The target is a PilZ domain-containing protein from Halobacillus.

Target sequence: MRYKRHETLRYKFKDPLPASFKIIKIDDHAVDTTQGHGHIINMSPGGLRLAINLKLPAKQKVQLFVETTILNHSLHFISDVVWTKPVGSTQHYGLIFIDDHHEEIMKILKEYHKKQQSNFLLG

Starting binder, a nanobody (VHH), numbered sequentially along the chain: QVQLQESGGGLVQAGGSLRLSCKASGILLEDYITTWYRQAPGKERELVALIFTDGSIATVDSVKGRFTISRDNVQNTVYLEMNNLKPEDTAVYYCNADRQEEEPPYWGQGTQVTVSS

Co-folded model of the target and the binder:
């Protein structure tokens, strides 16, 4: 029997996290691109939701390298874009990580959640 | 109504240069992702370079440093500047403009580039 439980944890950030991204593949072709910027709306051990102003190719496979910092931990993700949704003047992208970050992300999200609860109760 | 017209192709010796143009009418290319594709005989169409609405670009590694994509919003034209051309660059080059899933992409008819040894 195989477990699938860790993919159900998804943390929504009260203030979306600043992130940078770089397109690294389009349709399985490695590409050279400049760095872009956006915000992470939510994150799970297996993926994230990225809000950016740049409209990515809608009909092609796109792979992103995404960077962010949570509680002074630098995080890097190689991700496939699996869906897109227009939200106001921005685009939101659903990303699934292709490299394994489960344990690291779980630890950091638990720590982040505890600090948010402490700040809420004190303030 | 919407037309993309490629031009600038031709026959060139290896090591030579060409500049392809994709001129649009009926749309403003600044609102679209404009992509150069190429297709050699007997091969699948492949990506070469893209320019995004914000002017940022993506170039496949196989032509990095040799090909440059750019856009002139006044002329409503996207260019592909090709330097140090090689026989393997021989193909029909197509311009594509695309922006959202519900709108069909627009394609030009292509321009032939032939690089002789």
């Amino acid at each position: 029997m195989r477990y699938k439980r860790h993919e159900t944890l998804r943390y929504k950030f009260k203030d979306p996290l600043p992130a940078s991204f770089k397109i690294i593949k389009i349709d399985d072709h490695a590409v050279d691109t400049t760095q872009g910027h956006g915000h992470i709306i939510n994150m799970s051990p297996g993926g994230l939701r990225l809000a950016i102003n740049l409209k990515l190719p809608a009909k092609q496979k796109v792979q992103l390298f995404v960077e962010t910092t949570i509680l002074n931990h630098s995080l890097h993700f190689i991700s496939d874009v699996v869906w897109t949704k227009p939200v106001g003047s921005t685009q939101h992208y659903g990303l699934i990580f292709i490299d394994d970050h489960h344990e690291e992300i779980m630890k950091i999200l638990k720590e982040y959640h505890k600090k948010q609860q402490s700040n809420f109760l004190l303030g | 109504q919407v037309q993309l017209q490629e031009s600038g192709g031709g026959l060139v010796q290896a090591g030579g240069s060409l500049r392809l143009s994709c001129k649009a009418s009926g749309i403003l290319l600044e609102d679209y992702i404009t992509t150069w594709y190429r297709q050699a005989p007997g091969k699948e169409r492949e990506l070469v370079a893209l320019i995004f609405t914000d002017g940022s670009i993506a170039t496949v590694d196989s032509v990095k440093g040799r090909f440059t994509i750019s856009r002139d919003n006044v002329q409503n034209t996207v260019y592909l500047e090709m330097n140090n051309l090689k026989p393997e660059d021989t193909a029909v080059y197509y311009c594509n403009a695309d922006r959202q899933e519900e709108e069909p992409p627009y394609w030009g008819q292509g321009t032939q580039v032939t690089v002789s040894s």

All structures and effects on binding described here come from computation, and none has been measured.

The first mutant changes F to A at position 52, in the binder's CDR2, and is expected to be a much weaker binder than the starting design. The ring of F52 rests against I23, L54 and P57 of the target, whereas the alanine mutant cannot be placed reliably. A methyl group is probably too small to cover this hydrophobic patch. The starting design is kept.

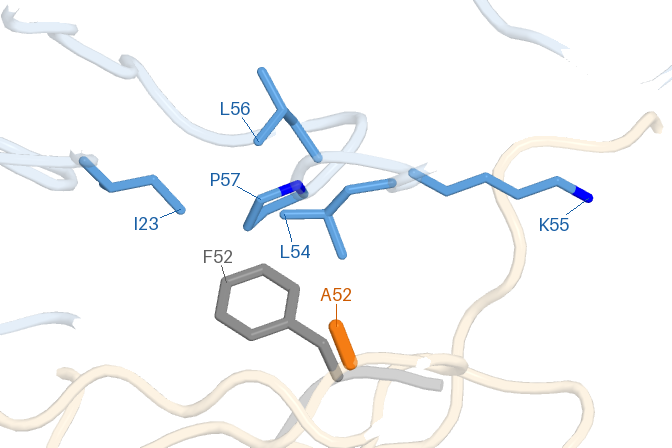
F to A at position 52 beside target I23, L54 and P57, with the old side chain in gray, the new one in orange and target residues in blue. In every panel, a dashed line is a polar contact in that particular model; the discussion ignores those that don't recur across predictions.

Changing F to D at position 52 is predicted to be strongly deleterious relative to the starting design. The model again settles on no dependable binding mode. Aspartate removes the ring and would bring a negative charge to target I23, L54 and P57, whose nonpolar side chains cannot replace the water that a buried carboxylate gives up. F52 stays.

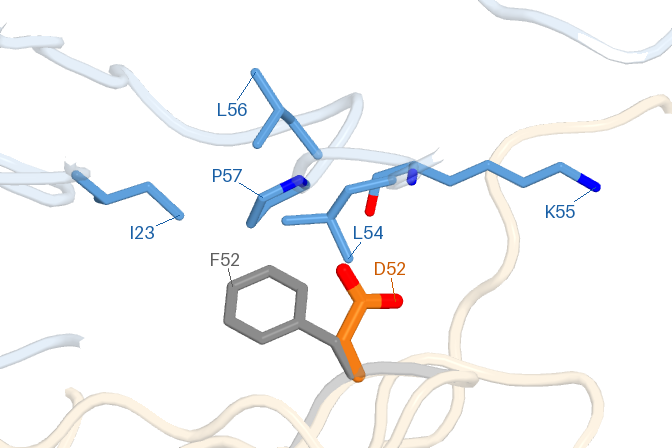
F to D at position 52, with the mutant overlaid on the earlier design's pose near target I23, L54 and P57.

With I to F at position 33 in CDR1 and D to E at position 98 in CDR3, the modelled interface deteriorates sharply. In the starting design, binder I33 contacts target P57, and binder D98 lies against target K59 and forms a salt bridge with it. The mutant's placement is too uncertain to assign new contacts. Both substitutions enlarge a side chain while keeping its general character, so crowding is plausible, but their effects cannot be separated. Neither is retained.

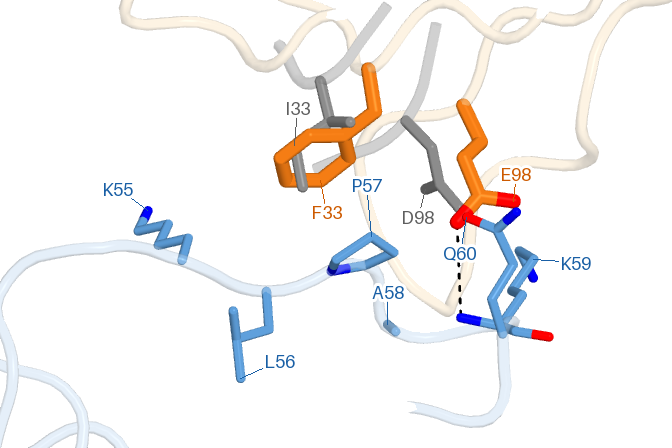
I to F at position 33 and D to E at position 98, with the target segment from K55 to Q60.

Substituting S to D at position 56, in CDR2, makes the modelled interaction weaker than that of the starting design. The serine only grazes target T34 and L54. The aspartate forms a salt bridge with target K110, but with the nanobody sitting differently on the target. The new ion pair apparently does not compensate for leaving the original arrangement, and the serine is kept.

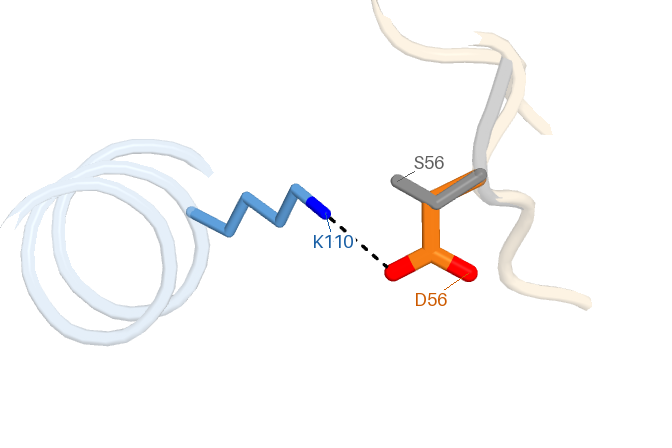
S to D at position 56 with target K110, the earlier binder being superimposed on the new pose.

The substitution L to M at position 50, also in CDR2, is predicted to be beneficial. Leucine contacts target I26, while methionine keeps that contact and reaches target P57 as well. Its longer, unbranched and flexible side chain seems well suited to spanning these nonpolar residues. This mutant becomes the best design so far.

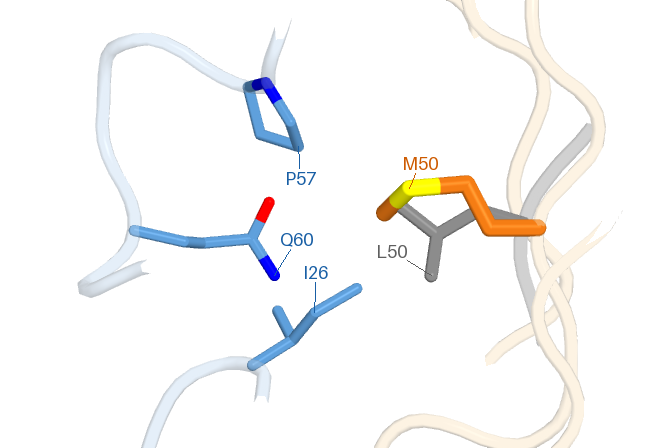
L to M at position 50, with target I26, P57 and Q60.

On this M50 background, D to W at position 54 in CDR2 is predicted to be very harmful. Binder D54 makes only marginal contact with target L54, and no reliable complex emerges with tryptophan in its place. Although an indole ring could in principle pair well with leucine, there may be no room for it here; the contacts do not establish the cause. The substitution is dropped.

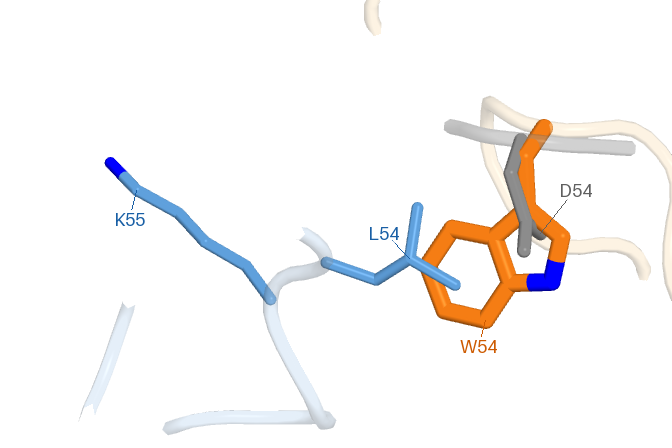
D to W at binder position 54, with target L54 and K55.

A mutant with F to I at position 52 is expected to be a far weaker binder than the best design so far. Where phenylalanine meets target I23, L54 and P57, isoleucine leaves the binding mode uncertain. Hydrophobicity alone therefore appears insufficient, perhaps because a short, β-branched side chain cannot reproduce the reach and flat face of the ring. F52 is retained.

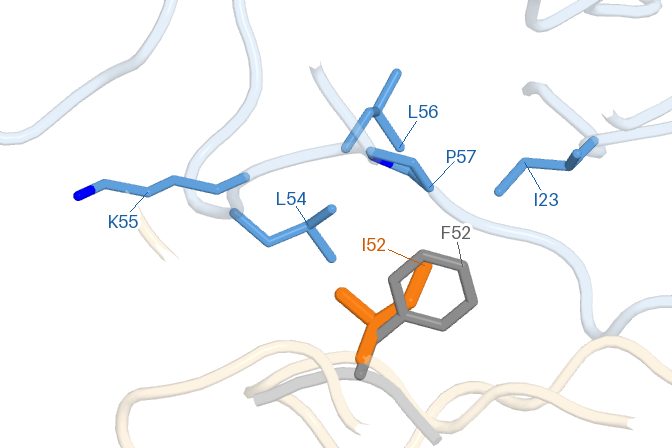
F to I at position 52, with target I23 and the segment from L54 to P57.

When I to T at position 57 is combined with T to I at position 59, both in CDR2, the modelled interface improves. Binder residue 57 brushes target D32, T33 and T34 before and after. Binder residue 59 keeps its main-chain hydrogen bond with the backbone of target D32, a bond that either amino acid can supply. Elsewhere, binder D54 settles against target L54, and binder K64 loses its salt bridge with target D32. These contacts do not readily explain the gain, and neither substitution can be credited alone. Both join M50 in the best design so far.

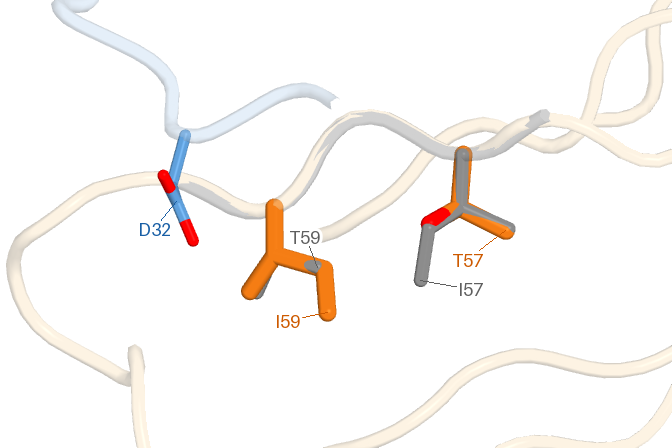
I to T at position 57 and T to I at position 59, with target D32.

With P to Y at position 104, in CDR3, the modelled interaction gets stronger. Proline has no persistent contact with the target, and tyrosine only skims target K59. The main differences lie nearby in the loop: binder R99 and E102 gain backbone hydrogen bonds to K59. Binder D54, meanwhile, loses its close contact with target L54. Since proline restricts backbone geometry, its replacement may let CDR3 arrange itself better around the lysine, making the benefit largely indirect. Y104 is carried forward with M50, T57 and I59.

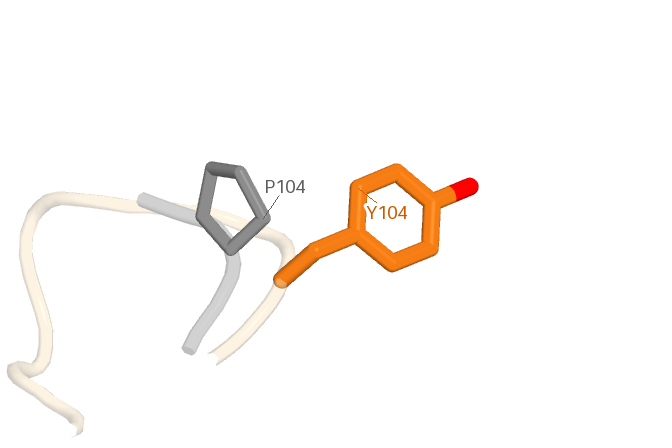
P to Y at position 104, with no target residue near enough to be drawn.

Changing F to M at position 52 is predicted to be deleterious relative to this updated design. Methionine keeps the contact with target L54 but loses those with I23 and P57, and binder D54 moves back against target L54. The flexible chain seems to cover only part of the patch that the aromatic ring spans, so phenylalanine remains.

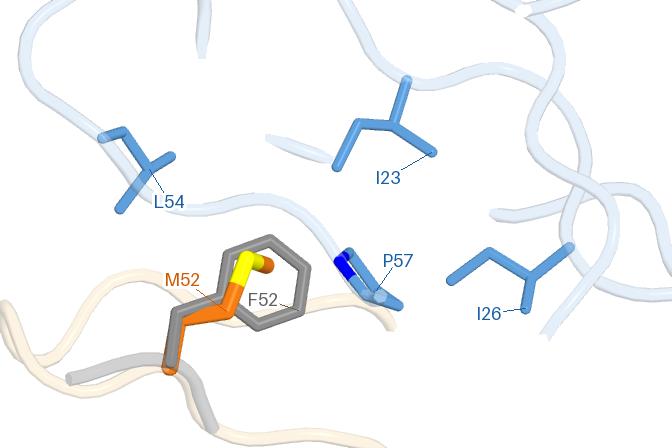
F to M at position 52, with target I23, I26, L54 and P57.

The next mutant pairs M to I at position 50 with E to D at position 101 in CDR3, and is expected to be a weaker binder. Isoleucine still contacts target I26 but no longer reaches P57. Binder E101 forms a salt bridge with target K55, whereas aspartate, shorter by a methylene group, makes no lasting contact. Both substitutions preserve chemical character at the expense of reach, and either or both could account for the result. The best design so far is unchanged.

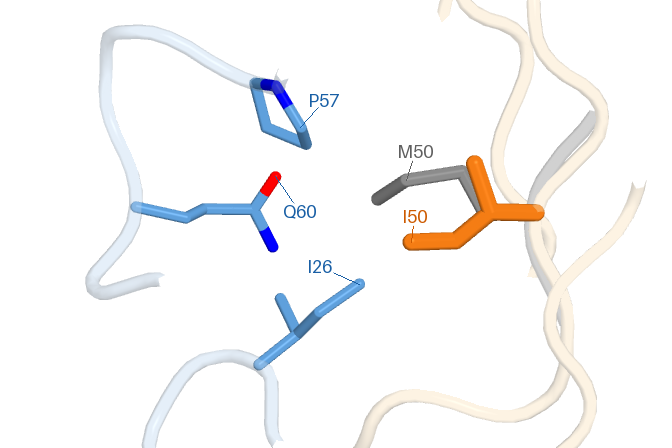
M to I at position 50, with target I26, P57 and Q60.

Combining S to N at position 56 with D to K at position 98 makes the modelled interaction much weaker. Asparagine forms a hydrogen bond to target T34, which serine only grazed. Lysine gives up the aspartate's close contact and salt bridge with target K59 and instead hydrogen bonds to the backbone of target A58. Binder Q100 shifts from target A58 to K55 and L56, bonding to the L56 backbone, while the hydrogen bonds from binder Y37 to target Q60 and from binder R99 to target K59 disappear. A positive charge beside K59 plausibly unsettles the loop, although the effect of N56 is not isolated. Neither substitution is kept.

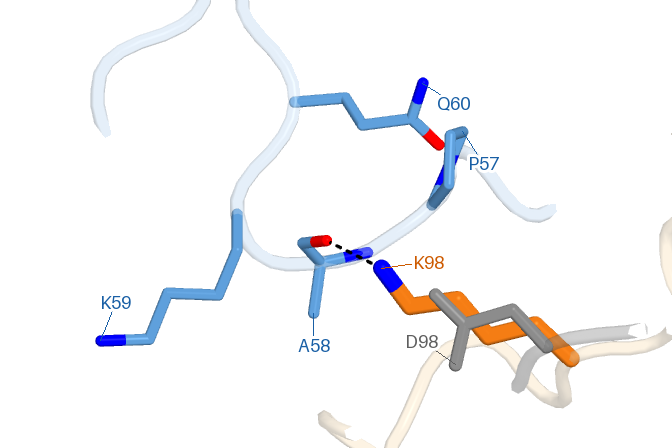
D to K at position 98, with target P57, A58, K59 and Q60.

Together, I to L at position 59 and D to I at position 98 are predicted to be severely harmful. In the best design so far, binder I59 is hydrogen bonded to target D32 through both backbones, and binder D98 pairs with target K59; the mutant has no trustworthy placement. Leucine could in principle keep the backbone bond, but isoleucine cannot form a salt bridge. Position 98 is thus the likelier cause, though this is an inference, and both substitutions are discarded.

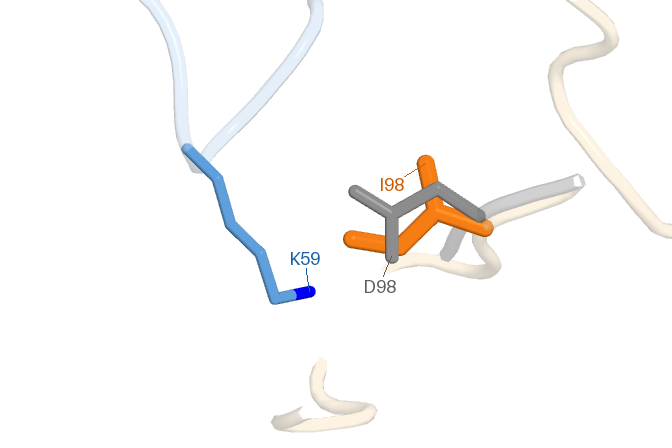
D to I at position 98 near target K59, with the mutant overlaid on the earlier design's pose.

With I to L at position 33 and F to L at position 52, the modelled interface deteriorates. Binder L33 preserves the contact with target P57, but binder L52 touches only target L54, losing I23 and P57. A contact between binder D54 and target L54 and a backbone hydrogen bond from binder E103 to target K59 appear without making up the difference. The resemblance to methionine at position 52 points to the missing ring, though L33 may contribute. The pair is not adopted.

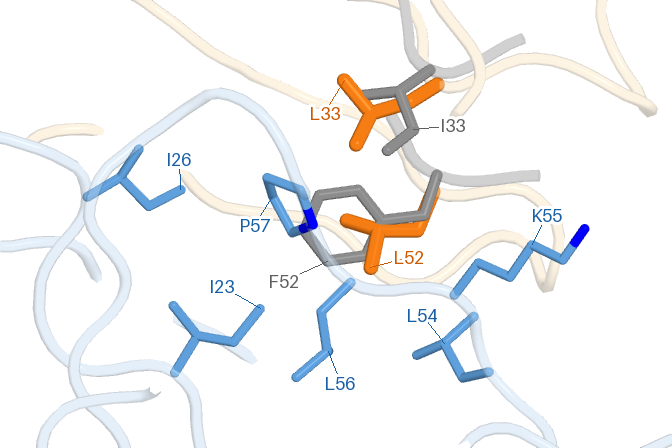
I to L at position 33 and F to L at position 52, with target I23, I26 and L54 to P57.

A mutant carrying I to A at position 33 and Y to P at position 104 is expected to be a much weaker binder. Alanine loses the isoleucine's contact with target P57, and proline loses the tyrosine's light touch on target K59. Binder E101 no longer pairs with target K55, and binder E102 no longer bonds to K59. In exchange, binder Q100 hydrogen bonds to the backbone of target L56 and binder P105 meets K59. Restoring proline undoes a substitution predicted to be helpful, and the smaller residue at position 33 probably adds to the cost. I33 and Y104 stay.

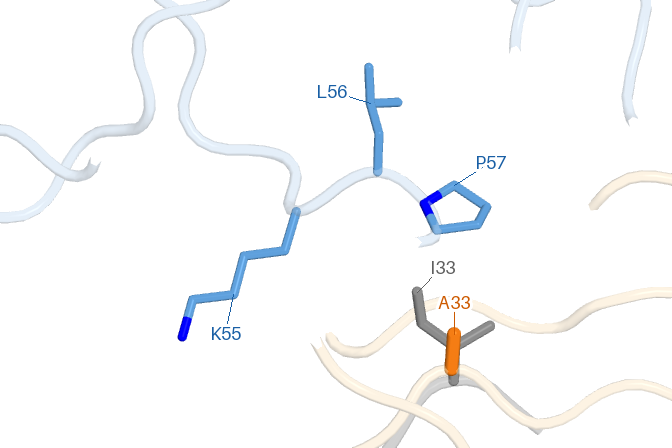
I to A at position 33, with target K55, L56 and P57.

On its own, I to M at position 33 is predicted to be deleterious. Both side chains lie against target P57, so the contacts do not explain the difference. The more rigid, β-branched isoleucine may simply fit this space better, and it is kept.

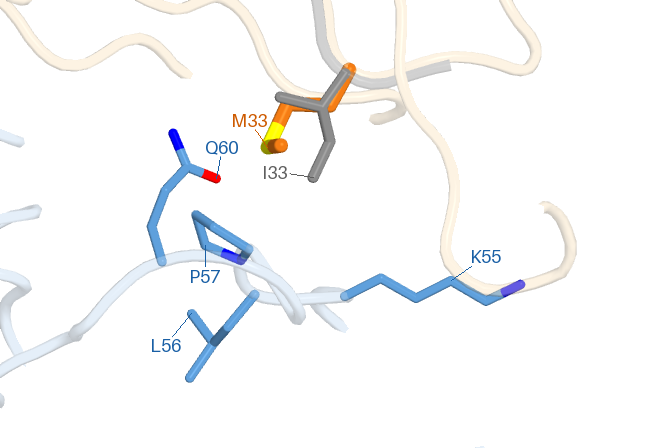
I to M at position 33, with target K55, L56, P57 and Q60.

The best design overall carries L to M at position 50, I to T at position 57, T to I at position 59 and P to Y at position 104. Its interface is modelled with confidence, and it is expected to be a much stronger binder than the starting design.

Final sequence: QVQLQESGGGLVQAGGSLRLSCKASGILLEDYITTWYRQAPGKERELVAMIFTDGSTAIVDSVKGRFTISRDNVQNTVYLEMNNLKPEDTAVYYCNADRQEEEYPYWGQGTQVTVSS

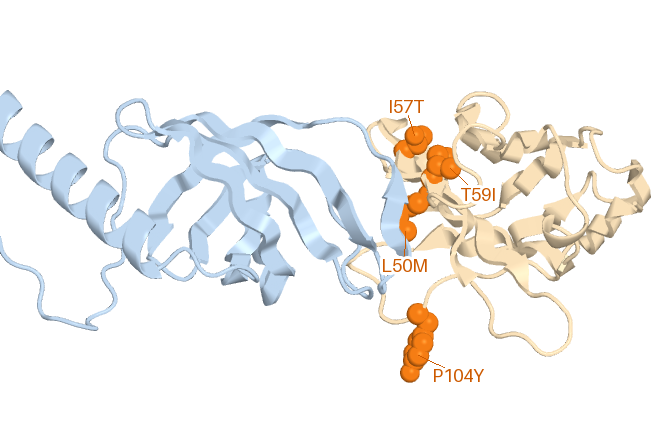
The whole final complex, with the target in pale blue, the binder in pale orange and the side chains that differ from the start as orange spheres.

Against this target, the predictions favor a binder that closely covers the nonpolar surface formed by I23, I26, L54 and P57. On the binder, that means phenylalanine at position 52, preferred over every replacement tried, a long and flexible methionine at position 50, and isoleucine at position 33. They also favor a CDR3 that complements the target's lysines, with D98 paired to K59, E101 reaching K55, and the backbone at positions 99 and 102 hydrogen bonding to K59, an arrangement seen with tyrosine rather than proline at position 104.

The rest of the modelled interface includes backbone bonds from binder positions 59 and 61 to target D32 and A30, a hydrogen bond from binder Y37 to target Q60, and contacts from binder L47, A58, V60 and K64 along target I26 and H29 to D32. Binder T57 and I59 are favored as a pair, but the side-chain needs of the other positions in this group are untested. The predictions argue against small, charged or aliphatic residues at binder position 52, tryptophan at 54 and aspartate at 56. They also discourage replacing D98 or shortening the side chains at 33 and 101, although that evidence comes only from double mutants.